The binder covered a broad surface of ribosomal RNA large subunit methyltransferase A, made mostly of loops, where prolines and aromatic side chains lay among arginines and lysines. The starting design was a minibinder of 67 residues with four helices. All effects on binding described here were estimated from modeled structures, and none was tested by experiment.

Target sequence: MKKIEKGTHFVTEHLDMFRCTVDGEPYDHVEGNSLVCAHNHRLDINKKGTLYFLNHAVNTEYDDAMLAARRRVLTAGLFDGIVDAVNEALPTTAQRIMDVGTGEGTPFARLLAKRGNIDTGIGFDISKAGVNLATQLETDAFFAVADLANLPFNDDSFDSIVEFFSPSAYEEFKRVLAPEGTLVKVVPASGYLHELREMLYPVDSPNHTYSNQKVVDRFMENYPTATQKEISYQWPIPADLYVDLLHMTPLHWGARPEAQAAAEATPLPAVTVNVVVLTVKQ

Starting binder: MSLEEIIEELIEQIKKQHNEDSIEIIEELLEESEEKGDSDEEVLNKIVDILFDVDGIFPIYNIFKKR

The predicted pose of the binder on its target:
């Protein structure tokens, strides 16, 4: 089945989940490969089987090499322990799941597969380049380019929301998440990639250590009944992926050029994946 | 590009996400940095940790390359 046919099938089956970002109205019907709202705004499903919901130009400059490095590292399992923990936090019944800031899509695709493909999954990101890579994955998930601040989804359309290191928009989440719905957010903990951080930022740098306190406090202000579960595991770094791992992280991007070069010349055998999983039922 | 120009472009791009977390975090960072008299490098380092929290903002990577 061609990607456009798969995408059109998904949207036709789940049209009641989508709304027009021009006027906020639900879509009325599908005509060929186009969504049509009650006010005759049309949105075409593209040849990659996705939708572009942005109403204005967004600077989407991207580096294909960085995205490819991320795909290789995530495919090798860097986040698989996180995917396990997110699955444990979700209901075991079939869910309509939204993945916020899905990026290149690997963690979400693996989550859906681990759950036996019982769910209806939609992943979105503001990055067209990331979404384009997500469409290459073997998954039944639907991917879209969308703005977190104006989600193209109807009220109460999702049973669960997942965030793999992605930002929150609490008013939009309250709108699209059904009553009694589940929100799961992953944030770094103090040990997350600490081996890379310690190598890239000297002991006298404030960036030598990390605290997620501000992010966790903000989440708890919005969801006081949320629970927290910290997980930690070592990930052996495949030798041919070490430089890819450096290139995919903001730690490397922001380091001084001499620290970048030194880190690339000093391969590590493993890194720590250390995160907090925040879970709340709405 | 100067470090100051890179920081301004990073802040602009983060704010374009139009969400409560990003806007509030950036505004707090700017207020704290003004009060402490932070250098441009100190501001950049704080931005790195904001991006570390939100791993996967792809359009921002190219701004760092202009350094």

Each step mutated the parent sequence, meaning the best binder so far, and was compared with it.

Y61M, in helix 4, left computed binding about the same. Methionine lay against target D63, M66 and W253 as tyrosine had, suggesting that the ring was dispensable.

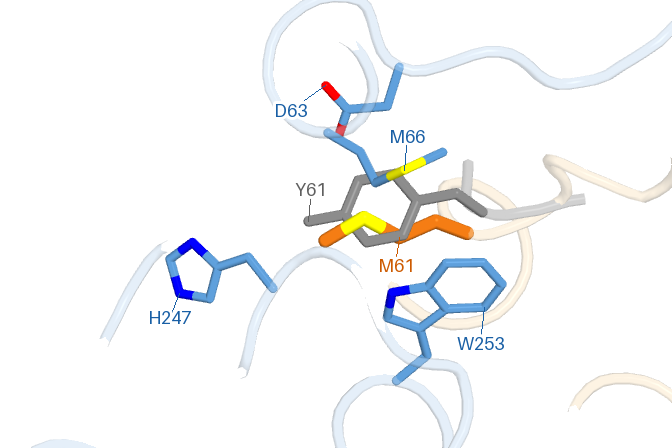
Y61M, with the old side chain in gray, the new in orange, and target D63, M66, H247 and W253 in blue. These views use one predicted model apiece and draw its polar contacts as dashes; the text goes by what most predictions agree on, which may be fewer bonds.

Q17L+V48A was strongly disfavored by the calculation. In helix 1, Q17 had only grazed the target, whereas V48 in helix 3 had rested on target P250 and L251. Shrinking that hydrophobic contact may have been costly, but the mutant could not be placed reliably, and neither mutation was tried alone.

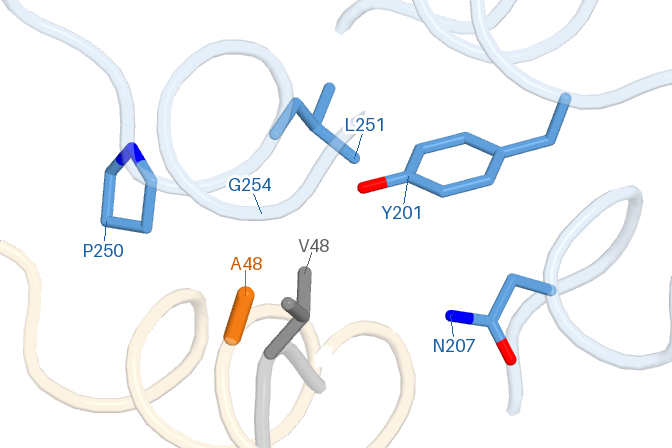
V48A with target P250, L251 and G254.

E24Q+F64V had a negative predicted effect. In helix 2, glutamine turned a salt bridge with target R218 into a hydrogen bond. In helix 4, the smaller valine still reached target W253 but lost G254. Either change could have been responsible.

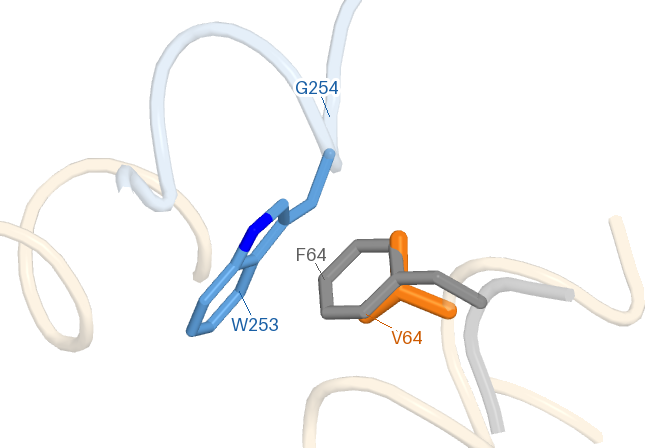
F64V beside target W253 and G254.

D55K, in the loop after helix 3, made little predicted difference despite reversing a charge. The salt bridge to target R70 disappeared, but lysine formed hydrogen bonds with target S166 and the backbone of G101 and F164, which perhaps compensated.

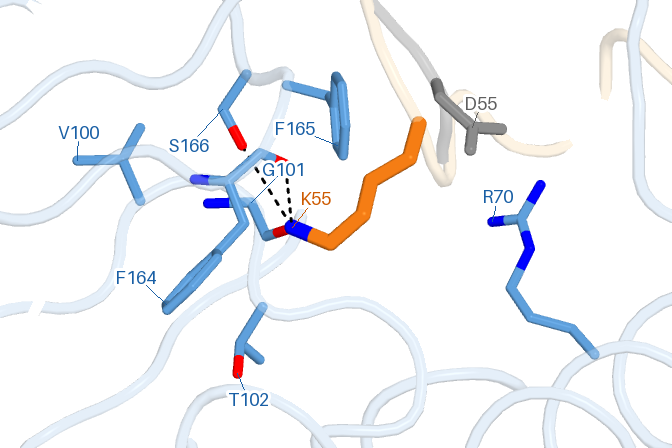
D55K among target R70, G101, F164, F165 and S166.

G56N+F58G, in the same loop, was neutral in the calculation. Binder position 56 stayed marginal, and removing the ring at 58 gave up contacts with target M66, L67, R70, G103 and S127. The binder's neighboring I57 took up L67 and R70, apparently standing in for it.

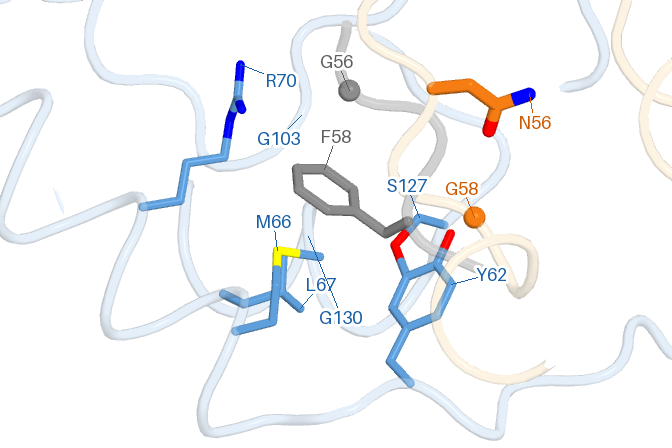
G56N+F58G with target Y62, M66, L67 and R70.

With P59T, computed binding held steady. This loop proline had only skimmed the surface. Threonine settled against target T60, while elsewhere binder D21 lost a hydrogen bond and E28 a salt bridge.

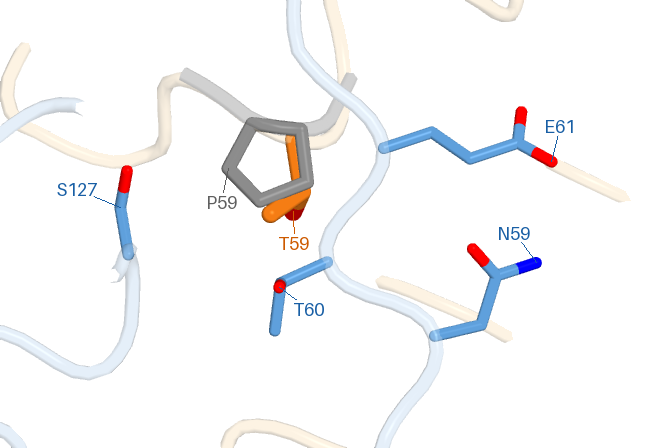
P59T near target N59, T60 and E61.

D53T, in helix 3, was favored and entered the parent sequence. Threonine kept the hydrogen bond to target Y210 and the contact with V215, and an uncharged, methyl-bearing side chain may have suited these largely nonpolar neighbors better. Binder I25 and E28 also engaged target K214, with E28 leaving target R218.

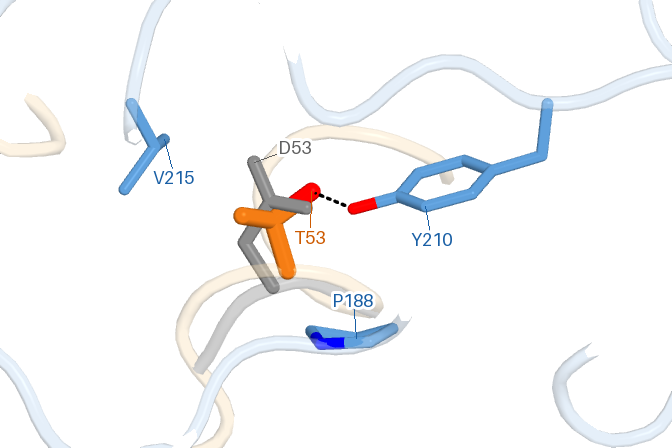
D53T with target P188, Y210 and V215.

E24D+N45R brought no clear predicted change. The shorter aspartate lost its salt bridge to target R218, but binder E28 formed one instead. In helix 3, arginine exchanged contacts with target N207 for packing against Y201 and H208.

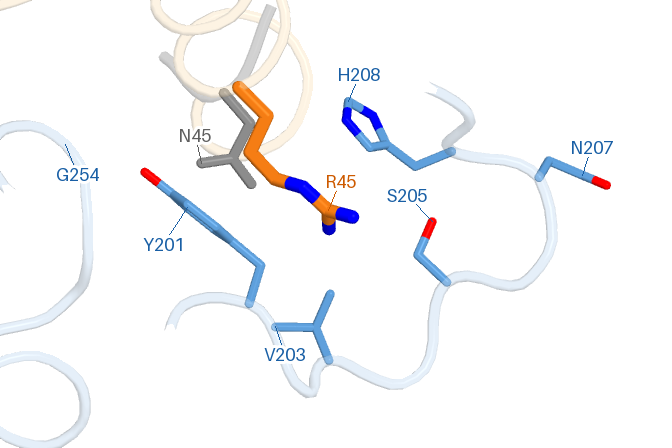
N45R beside target Y201, N207 and H208.

With D49L+F64L, computed binding went down sharply. Leucine at binder position 49, in helix 3, could not keep the salt bridge to target R197, and leucine at 64 lost target G254, as valine had. Binder V48 also came away from target P250 and L251, so the damage seemed to spread beyond the mutated pair.

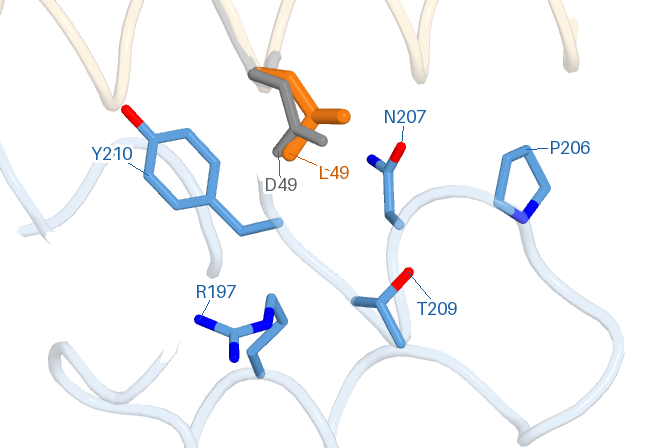
D49L with target R197, N207 and Y210.

S22M+V54F had a positive predicted effect, and both mutations were carried forward. In helix 2, methionine reached target P167, where serine had made no consistent contact. At the end of helix 3, phenylalanine kept target P167 and traded S166 for V215. Fuller hydrophobic cover around the proline plausibly explained the gain, though the two contributions were not separated.

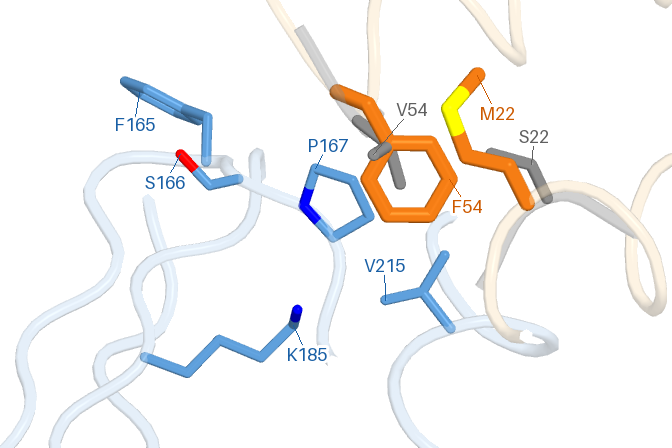
S22M+V54F with target S166, P167 and V215.

The calculation disfavored N45D+R67E. Aspartate preserved the contacts with target N207, but the binder's terminal residue lost its hydrogen bonds to the backbone of target G254 and A255. The salt bridge from binder E41 to target R256 also broke. These losses pointed toward R67E without isolating it.

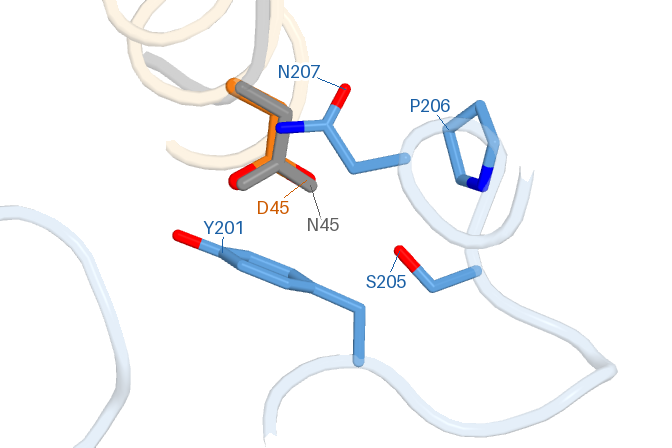
N45D near target Y201, P206 and N207.

N45S+Y61W came out about level with the parent sequence. Serine kept the backbone hydrogen bond to target N207 and touched P206. Tryptophan met the same target residues as tyrosine, D63 and W253, so its extra bulk found no new partner.

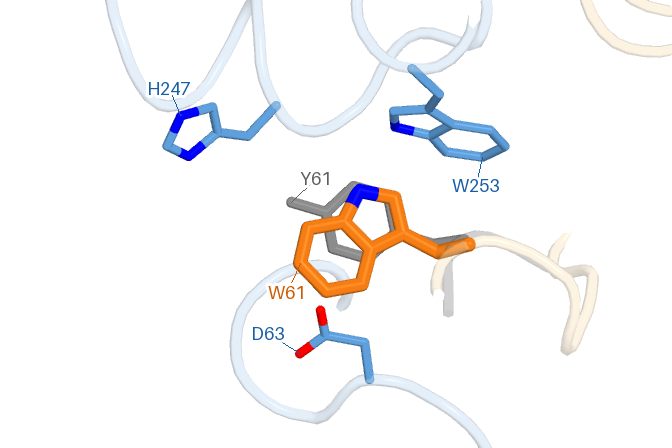
Y61W with target D63, H247 and W253.

D21E+N45L raised computed binding, and the pair joined the parent sequence. In helix 2, glutamate retained the hydrogen bond to the backbone of target S168, formed a salt bridge with K185 and leaned on R218, probably thanks to its greater reach. Leucine added target Y201 and P206 to the existing contacts with N207.

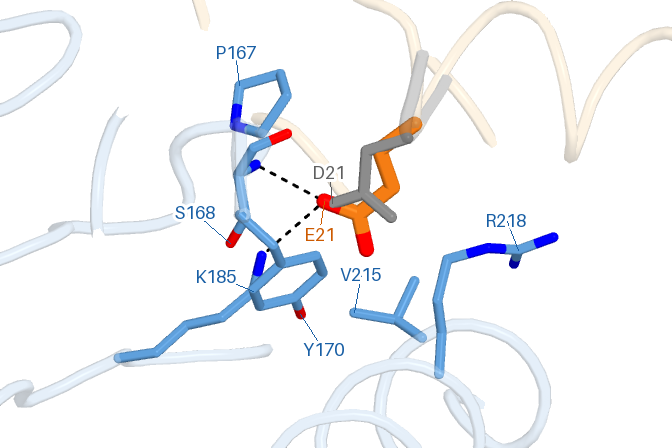
D21E among target S168, K185 and R218.

The predicted effect of L51A+P59F was negligible. Alanine in helix 3 still touched target P250, and phenylalanine lay on target T60 and Y62, as proline by then did. Neither site seemed sensitive to size.

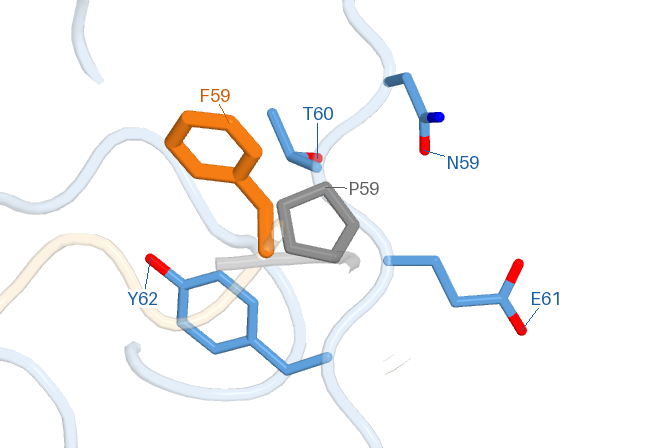
P59F beside target T60 and Y62.

D49P lowered computed binding. Proline touched target N207 and Y210 but gave up the salt bridge to R197. Leucine had lost the same bridge, suggesting that the charge mattered, although proline may also have strained helix 3.

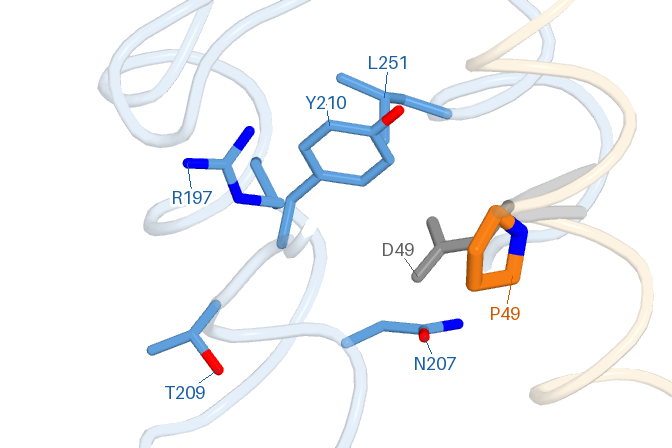
D49P with target R197, N207 and Y210.

L45N, a return to the starting residue, was neutral in the calculation, so leucine stayed. Asparagine let go of target Y201 and P206 while holding N207. This implied that D21E had supplied most of the gain from D21E+N45L.

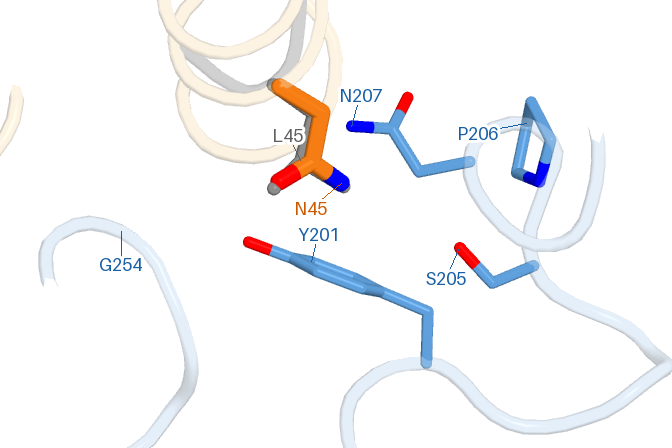
L45N near target Y201, P206 and N207.

The best design overall carried D21E+S22M+N45L+D53T+V54F. Its interface was modeled with confidence, and its predicted binding was far better than that of the starting design.

Final binder: MSLEEIIEELIEQIKKQHNEEMIEIIEELLEESEEKGDSDEEVLLKIVDILFTFDGIFPIYNIFKKR

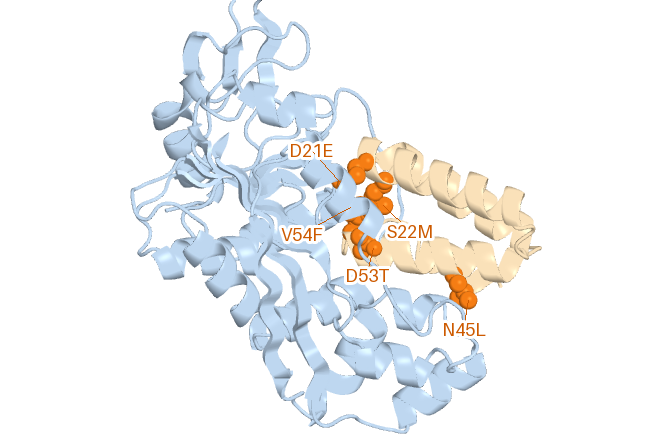
The whole final complex, with the target in pale blue, the binder in pale orange and the side chains changed from the start as orange spheres.

Against this target, the predictions favored hydrophobic packing supported by acidic side chains facing basic ones. Binder M22 and F54 covered target P167, and a small, uncharged threonine at 53 met target Y210 and V215. Binder F52, never mutated, lay against target Y192, L193, Y210 and L251. Among the acids, the best evidence was for a glutamate at binder 21, long enough to reach target K185, and an aspartate at 49 facing target R197. Binder E24, E28 and E32 added salt bridges at the target's K214 and R218 patch.

Binder positions 51, 55, 56, 58, 59 and 61 tolerated the substitutions tried, and 45 accepted several, all without clear benefit. The predictions argued against removing the acid at binder 49. Less certainly, because these mutations came only in pairs, they argued against shrinking binder V48 or F64, or making R67 acidic, all of which faced the target stretch from P250 to G254.